Researcher: The target is a FAS1 domain-containing protein from Bacteroidota, possibly a single domain of it. Its site spans strands, loops and helices, mixing aromatic and charged side chains.

Target sequence: MTTIIKKTCVYPFFALLFFQVLSSCSKNDYINDGGVHQAKVNMTTYDYLASHPKFDSLVRIIDRANLKELVNSDITFYATTNWGVADYVSAKKQQRIAEVGDENISFDIDDIDPKRLDSLKIYMFKGKVERDKLDLNGAYYNNLFGTIPGVRFQLGLRRTRDYSSYVDYVDYLYYTKVNGTLDSEEPNQNAIPEAERDVRVDVQTSGIITTTGVIHVLHGDHRLFFNKEKMASN

Starting 79-residue minibinder: NKFAEKLREKYEKVKKSKKLTEKEKSDLEFDFEILYNYAKGKEGSFKEIIEAAAEINDINSQKIFFDLILEVKEEIEKQ

Predicted structure:
């Protein structure tokens, strides 16, 4: 009896040695799991974002906000690209030009109000929110920024059968900032003030699995912080 | 990998032939590199590559990638 138990304990030790060899082999594979329909990368979330020029502006914001450790925690990050950051910066520059009356004012990422930088957490959700956790009706999730009165955040799927010659259906991920009542549930959608309208952003590329979390890449038409150009005073 | 090589070859032709803004070109290239790296690891599994394109890539580029994958599959099957 005692000898059998000791042999069982030795087996875990040998399994650990084999596991180390497998882990070493996986370091050489940019996509290291050929049996999964997901983009797996052998990098932390921060290192992946830093490795691609599309995220240079986002990485600068993460660094300014001191959020690298949070970005590399067990989270799902709905990541904006350079286009979304540039759109925000341009809108804030135009607002500042109008307020000061000087067209020569510079405004870039380093000029973003430090209090605003923490809002990057609205794109971060605890755990791995992958495609199989989402549904067509959507659901409300708490991001790492915390509660914003009158605002909810919806994550979901949007289905099309437009490509039925290739696949039965395609589900696109989306992220919606819901201001008050969901717009589709309002009695008169035309009467909703623009500042109170829901803002949906589609995911461009979903399910990038890092060693520390998940990335969903937001469509480049998304202005950072959901800051609409026509109504931007922030 | 023969599939991935043909996929890239056809992608480069499509990229040249389409009238794309710099933003559209950058977005398409980002998504293609993800698909290409997946295809390198999945030689001969066209169903899995099609399904990955449906799950990984965005709504603006997916038809392009579906058409490319089908063209490569048909070309390989003729050989």
């Amino acid at each position: 009896m005692t000898t059998i138990i000791k042999k069982t304990c030795v087996y875990p030790f040998f399994a650990l040695l084999f596991f180390q060899v497998l882990s070493s082999c996986s370091k050489n594979d940019y996509i290291n799991d050929g049996g999964v329909h997901q983009a797996k990368v052998n990098m932390t979330t921060y290192d992946y974002l830093a490795s691609h020029p599309k995220f240079d502006s986002l990485v600068r914001i993460i660094d300014r906000a001191n959020l690298k450790e949070l970005v590399n925690s067990d989270i799902t990050f709905y990541a904006t690209t350079n286009w979304g950051v540039a759109d925000y910066v341009s809108a804030k520059k135009q607002q500042r030009i109008a307020e000061v009356g000087d067209e020569n004012i510079s405004f870039d990422i380093d000029d973003i109000d430090p209090k605003r930088l923490d809002s990057l957490k609205i794109y971060m959700f605890k755990g791995k929110v992958e495609r199989d956790k989402l549904d067509l009706n959507g659901a409300y999730y708490n991001n790492l920024f915390g509660t914003i009165p009158g605002v909810r955040f919806q994550l979901g799927l949007r289905r099309t059968r437009d490509y039925s010659s290739y696949v039965d259906y395609v589900d696109y991920l989306y992220y919606t900032k819901v201001n008050g009542t969901l717009d589709s549930e309002e009695p008169n959608q035309n009467a909703i003030p623009e500042a109170e309208r829901d803002v949906r952003v589609d995911v461009q590329t979903s399910g990038i699995i890092t060693t520390t979390g998940v990335i969903h890449v937001l469509h480049g038409d998304h202005r950072l912080f959901f800051n609409k150009e026509k109504m931007a005073s922030n | 990998n023969k599939f991935a090589e043909k996929l890239r070859e056809k992608y480069e032709k499509v990229k040249k032939s389409k009238k794309l803004t710099e933003k559209e070109k950058s977005d398409l290239e980002f998504d293609f590199e993800i698909l290409y790296n997946y295809a390198k690891g999945k030689e001969g599994s066209f169903k899995e590559i099609i399904e990955a394109a449906a799950e990984i890539n965005d709504i603006n580029s997916q038809k392009i990638f579906f058409d490319l994958i089908l063209e490569v599959k048909e070309e390989i099957e003729k050989q």

Modeller: The structures here are computed, so every effect on binding is a prediction rather than a measurement. Each round modifies the parent, the best binder so far.

Researcher: What happens with isoleucine in place of Lys23 and proline in place of Asp27, in the binder's helix 2?

Modeller: Predicted affinity falls sharply. In the parent, Lys23 rests against target Trp83, and Asp27 forms a salt bridge with target Lys54. The variant cannot be placed reliably, perhaps because proline disrupts the helix.

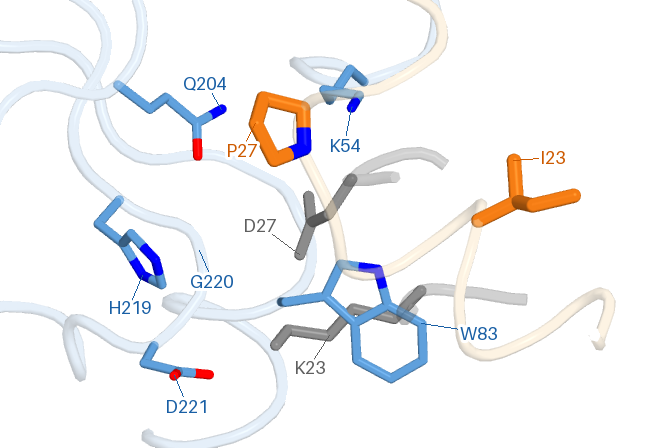
Ile23 and Pro27 near target Trp83 and Lys54, with old side chains gray, new ones orange and target residues blue. Each close-up shows one of several predicted models, with close polar atoms joined by dashes; the text counts only contacts that most of the models share.

Researcher: And asparagine in place of Phe30, with leucine in place of Glu48 in helix 3?

Modeller: Predicted binding is greatly reduced, with no dependable pose. Glu48 only grazes the target, whereas Phe30 nestles among target His52, Phe55, Ile208 and Val217. Small, polar asparagine probably suits that largely hydrophobic patch poorly.

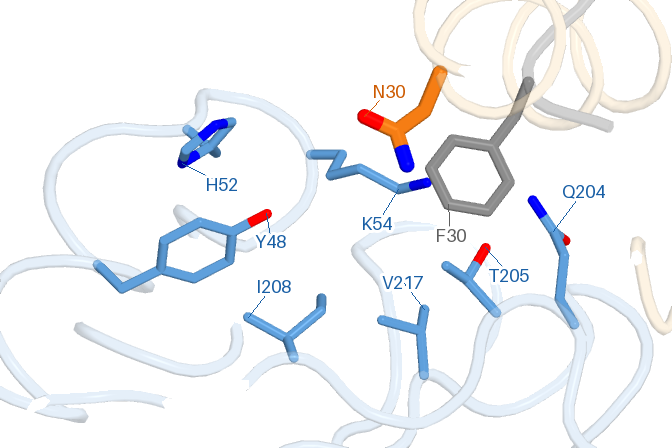
Asn30 near target His52, Ile208 and Val217.

Researcher: What about tryptophan in place of Lys23 and glutamate in place of Asp31?

Modeller: The predicted effect is strongly negative. The parent's Asp31 hydrogen-bonds to target Thr205. Either larger side chain might crowd the interface, but the variant's placement is too uncertain to tell.

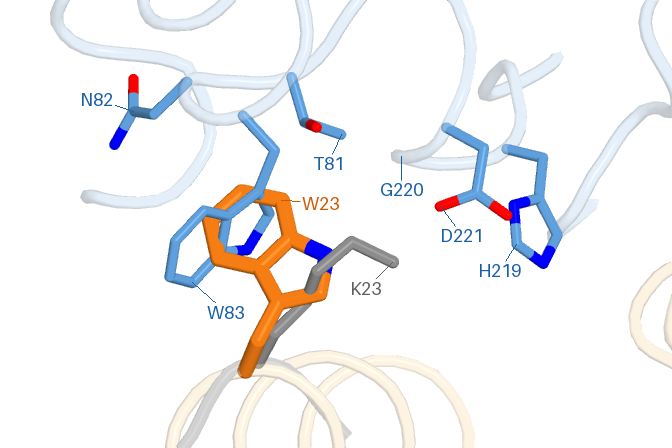
Trp23, laid onto the parent's pose, near target Trp83 and Gly220.

Researcher: Phenylalanine in place of Ala52 in helix 3, and glutamate in place of Ile59 in helix 4?

Modeller: Predicted affinity rises, making this the parent. Where alanine hardly reaches target His37, Phe52 lies against His37, Gln38 and Ala39. Glu59 keeps the contact with target Tyr172 and adds a salt bridge to target Arg158. Both added surface and charge pairing could contribute.

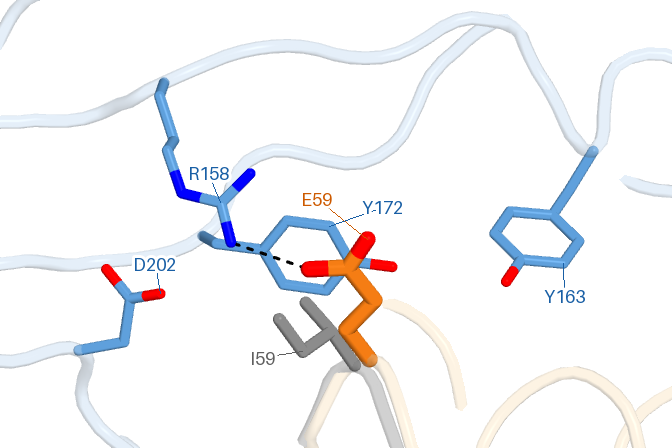
Glu59 near target Arg158 and Tyr172.

Researcher: Next, aspartate in place of Ser26, arginine of Asn60, proline of Gln62 and leucine of Phe66?

Modeller: Together they are predicted to diminish binding. The pose shifts, positions 60 and 62 lose hydrogen bonds to target His219 and Tyr172, and Leu66 misses target Val170. Proline may also strain helix 4.

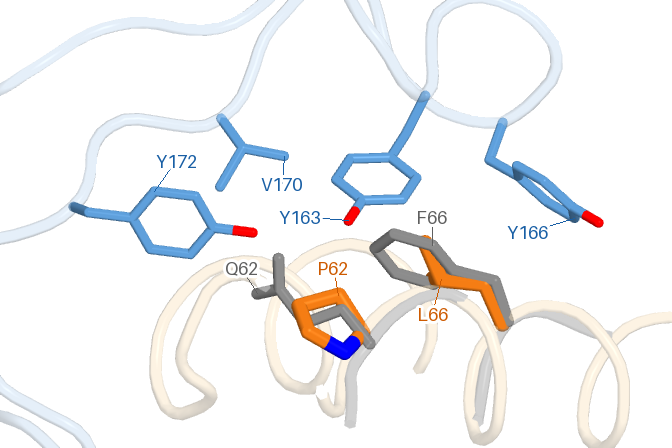
Pro62 and Leu66 near target Tyr163, Tyr166 and Tyr172.

Researcher: Phenylalanine in place of Ser26, leucine of Ile56, glutamate of Asn57 and tyrosine of Phe66?

Modeller: Predicted affinity falls steeply. In the parent, Ile56 shares a backbone hydrogen bond with target Ser206, and Phe66 meets target Tyr163 and Tyr166. Without a trustworthy new pose, the cause stays open.

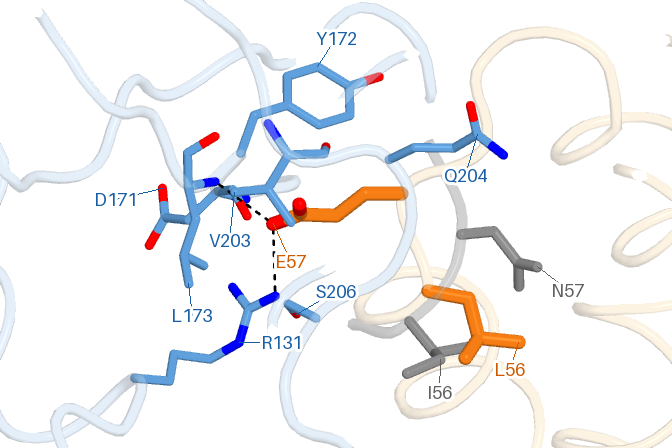
Leu56 and Glu57 near target Tyr172, Gln204 and Ser206.

Researcher: How about methionine in place of Lys42 and proline in place of Glu55?

Modeller: Predicted binding is much reduced. Position 42 has no stable contact either way. Pro55 loses glutamate's backbone hydrogen bonds to target Arg131 and Ser206, and the shifted binder loses its salt bridge to target Lys54. Proline plausibly distorts helix 3.

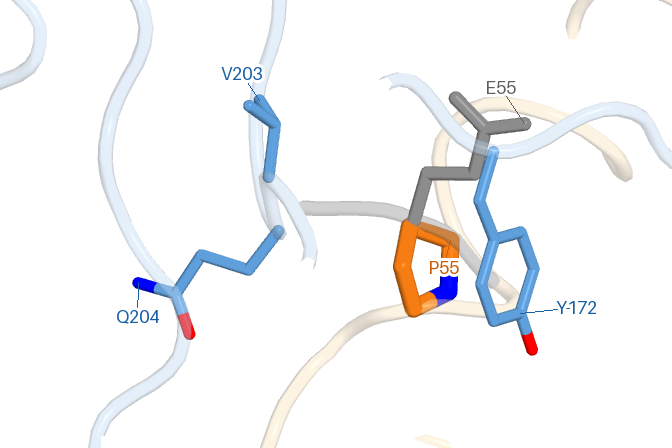
Pro55 near target Tyr172 and Gln204, with the parent laid onto the new pose.

Researcher: Proline in place of Asp27, with leucine in place of Phe66?

Modeller: The pair is predicted to diminish binding greatly. Pro27 cannot pair with target Lys54, Leu66 loses target Val170, and binder Ile56 loses its backbone bond to target Ser206. Both replacements have appeared in earlier setbacks, though never alone.

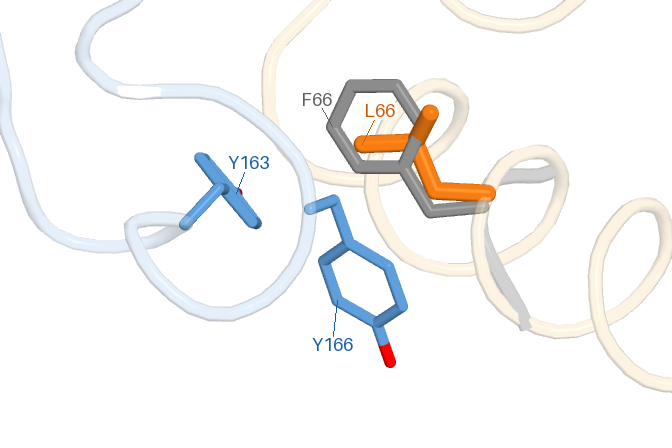
Leu66 near target Tyr163 and Tyr166, with the parent laid onto the new pose.

Researcher: Isoleucine in place of Lys23, with aspartate in place of Ser26?

Modeller: The predicted effect is positive, and both carry forward. Ile23 gives up a salt bridge to target Asp221 but stays against target Trp83. In a shifted pose, Asp26 pairs with target Lys54 and hydrogen-bonds to Trp83, both of which serine only brushes. That may outweigh the loss.

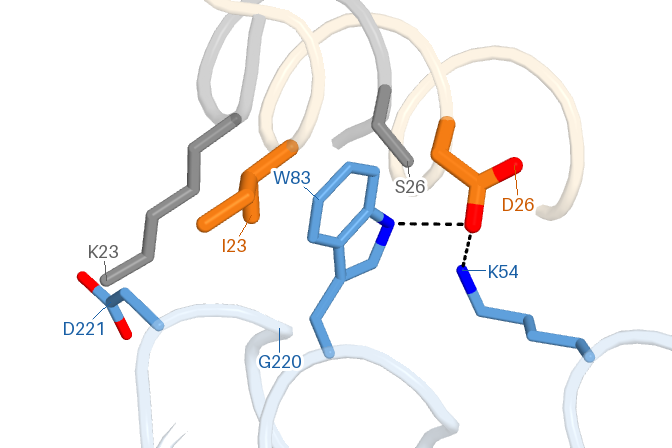
Ile23 and Asp26 near target Lys54, Trp83 and Asp221.

Researcher: Lysine in place of Glu55, and leucine in place of Gln62?

Modeller: Predicted binding is improved, giving a new parent. Lys55 keeps the backbone bonds and leans on target His37 and Arg131. Leu62 trades a hydrogen bond for broader packing across target Tyr163, Val170 and Tyr172, a surface that should suit a nonpolar side chain.

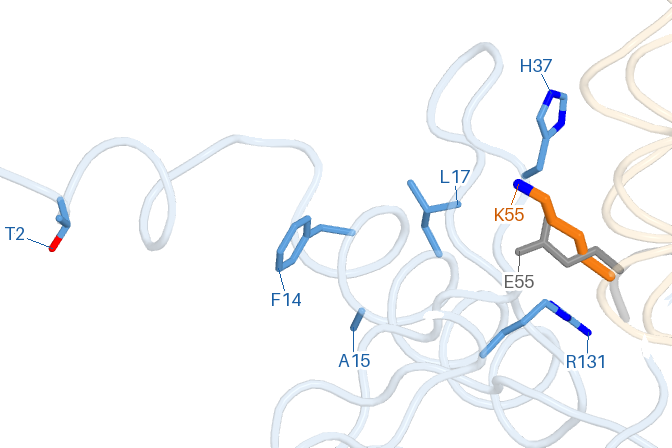
Lys55 near target His37 and Arg131.

Researcher: What of serine in place of Asp26, alanine of Phe52, glutamate of Lys55 and lysine of Asn57?

Modeller: Predicted affinity falls a long way. The pose shifts, and Ser26 and Ala52 lose their hold on the target. Lys57, in the binder's loop, approaches target Arg131, where like charges may repel.

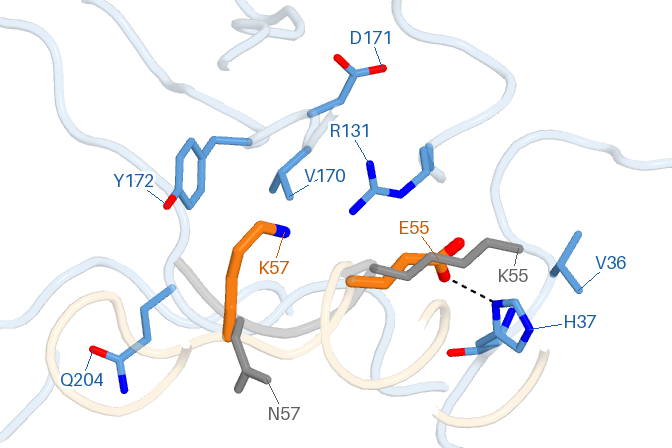
Glu55 and Lys57 near target Arg131, Tyr172 and Gln204.

Researcher: Methionine in place of Ile50, and serine in place of Glu51?

Modeller: The predicted effect is negative. Methionine preserves the contact with target Tyr166, but the shorter serine loses glutamate's hydrogen bond and packing with target His37, the likelier cost.

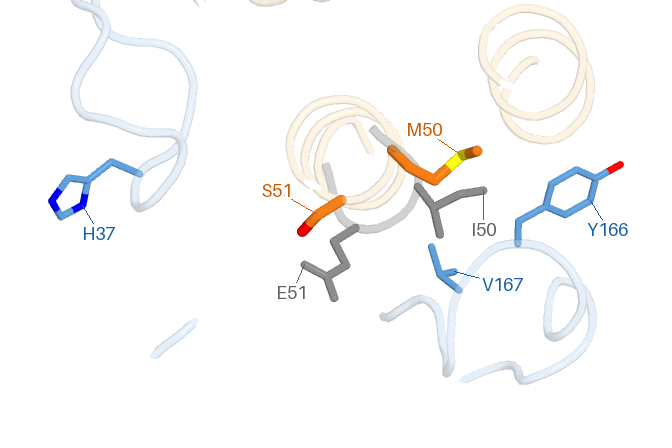
Met50 and Ser51 near target Tyr166 and His37.

Researcher: Serine in place of Asp27, and asparagine in place of Leu62?

Modeller: Predicted binding is essentially unchanged, so the parent stays. Ser27 loses the salt bridge to target Lys54, while Asn62 exchanges packing for a hydrogen bond to target Tyr172. The bridge thus seems dispensable here, suggesting that helix distortion matters more in the Pro27 variants.

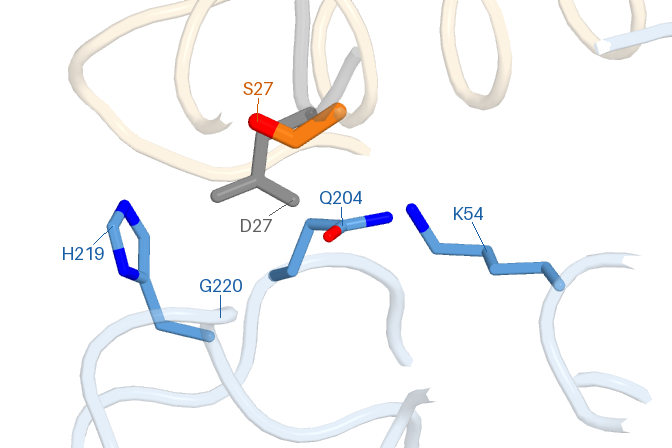
Ser27 near target Lys54 and Gln204.

Researcher: Lysine in place of Ile23, arginine of Glu51, leucine of Asn57 and arginine of Asn60?

Modeller: This set is predicted to boost binding and becomes the parent. Lys23 keeps target Trp83 and adds a salt bridge to target Asp87. Arg51 touches target His37 without glutamate's hydrogen bond, while positions 57 and 60 remain peripheral. Elsewhere, binder Glu33 and Glu48 gain hydrogen bonds to target His52 and His37, though Asp26 loses its salt bridge. No single replacement can be credited.

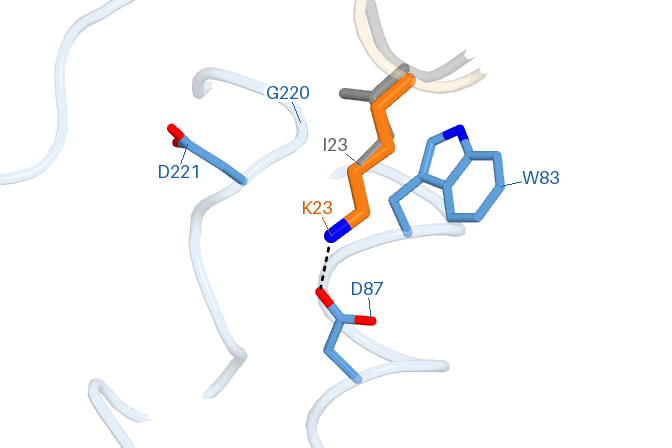
Lys23 near target Trp83 and Asp87.

Researcher: Tyrosine in place of Lys42, and threonine in place of Ile56?

Modeller: Predicted affinity stays about level, and neither is kept. The pose shifts and Tyr42 loses lysine's hydrogen bond to target Gly34, but Thr56 retains a backbone bond to target Ser206. New hydrogen bonds from binder Arg60 and Asp67 may compensate.

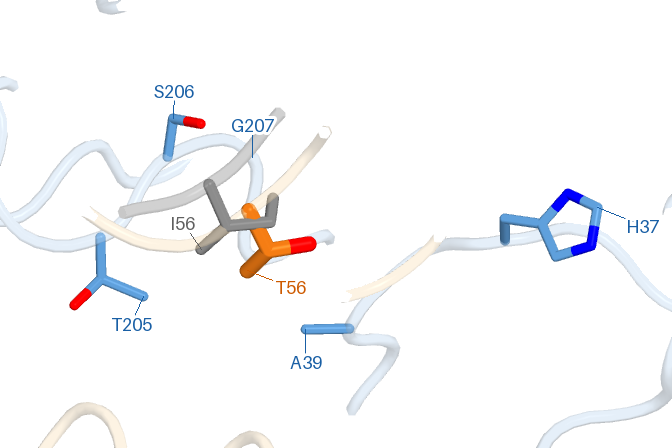
Thr56 near target Thr205 and Ser206.

Researcher: Asparagine in place of Lys23, leucine of Glu33, glutamate of Asp58 and phenylalanine of Leu70?

Modeller: Predicted binding is reduced. Glu58 gains contacts, including a salt bridge to target Arg131, and Phe70 stays on target Tyr166. However, positions 23 and 33 lose their bonds to target Asp87 and His52, which may cost more.

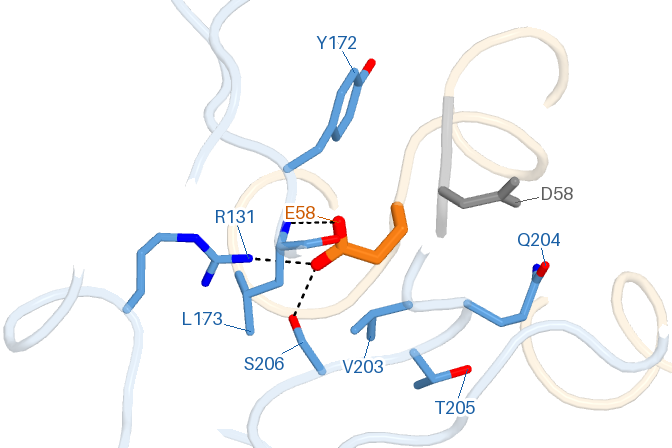
Glu58 near target Arg131, Tyr172 and Gln204.

Researcher: Methionine in place of Ile56, and phenylalanine in place of Leu62?

Modeller: The predicted effect is roughly neutral, leaving the parent in place. Met56 keeps the backbone bonds to target Ser206 and reaches target Ala39, while Phe62 loses target Tyr172. Gain and loss may cancel.

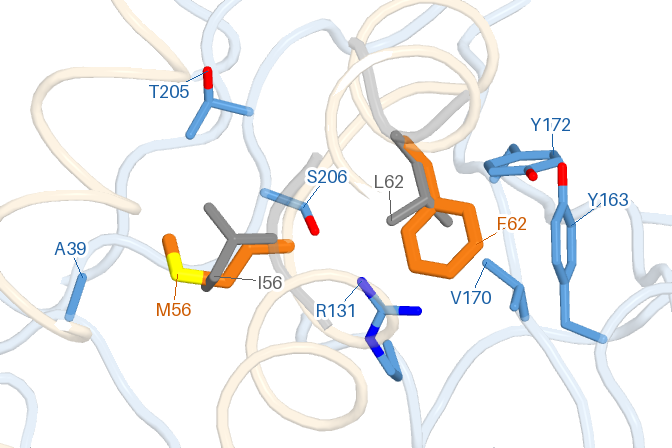
Met56 and Phe62 near target Ala39, Tyr163 and Ser206.

Researcher: Which design is best overall?

Modeller: The one from round fourteen, whose predicted binding is greatly improved over the start, with a confidently modelled interface. It carries Asp26, Arg51, Phe52, Lys55, Leu57, Glu59, Arg60 and Leu62, with Lys23 restored.

Final sequence: NKFAEKLREKYEKVKKSKKLTEKEKDDLEFDFEILYNYAKGKEGSFKEIIRFAAKILDERSLKIFFDLILEVKEEIEKQ

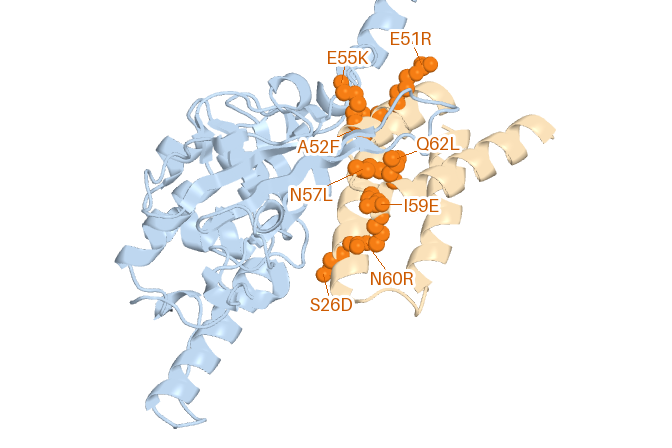
The final complex, with the target pale blue, the binder pale orange and side chains that differ from the start as orange spheres.

Researcher: What does this target want from a binder?

Modeller: On helix 2, the predictions favor aromatic Phe30 against target Phe55, Ile208 and Val217, flanked by polar partners: Lys23 for target Asp87, Asp26 for target Trp83 and Glu33 for target His52. On helix 3, they favor a long side chain at 51 and an aromatic one at 52 beside target His37. Positions 55, 56 and 58 bond through their backbones to the target strand bearing Gln204 and Ser206, with some freedom of side chain at 56.

On helix 4, they favor acidic Glu59 facing target Arg158, with nonpolar Leu62 and Phe66 against the target's tyrosines, although 62 tolerates alternatives. They argue against proline in these helices, a small polar residue at 30 and a positive charge at 57. Because the replacements come in groups, each of these preferences remains an inference.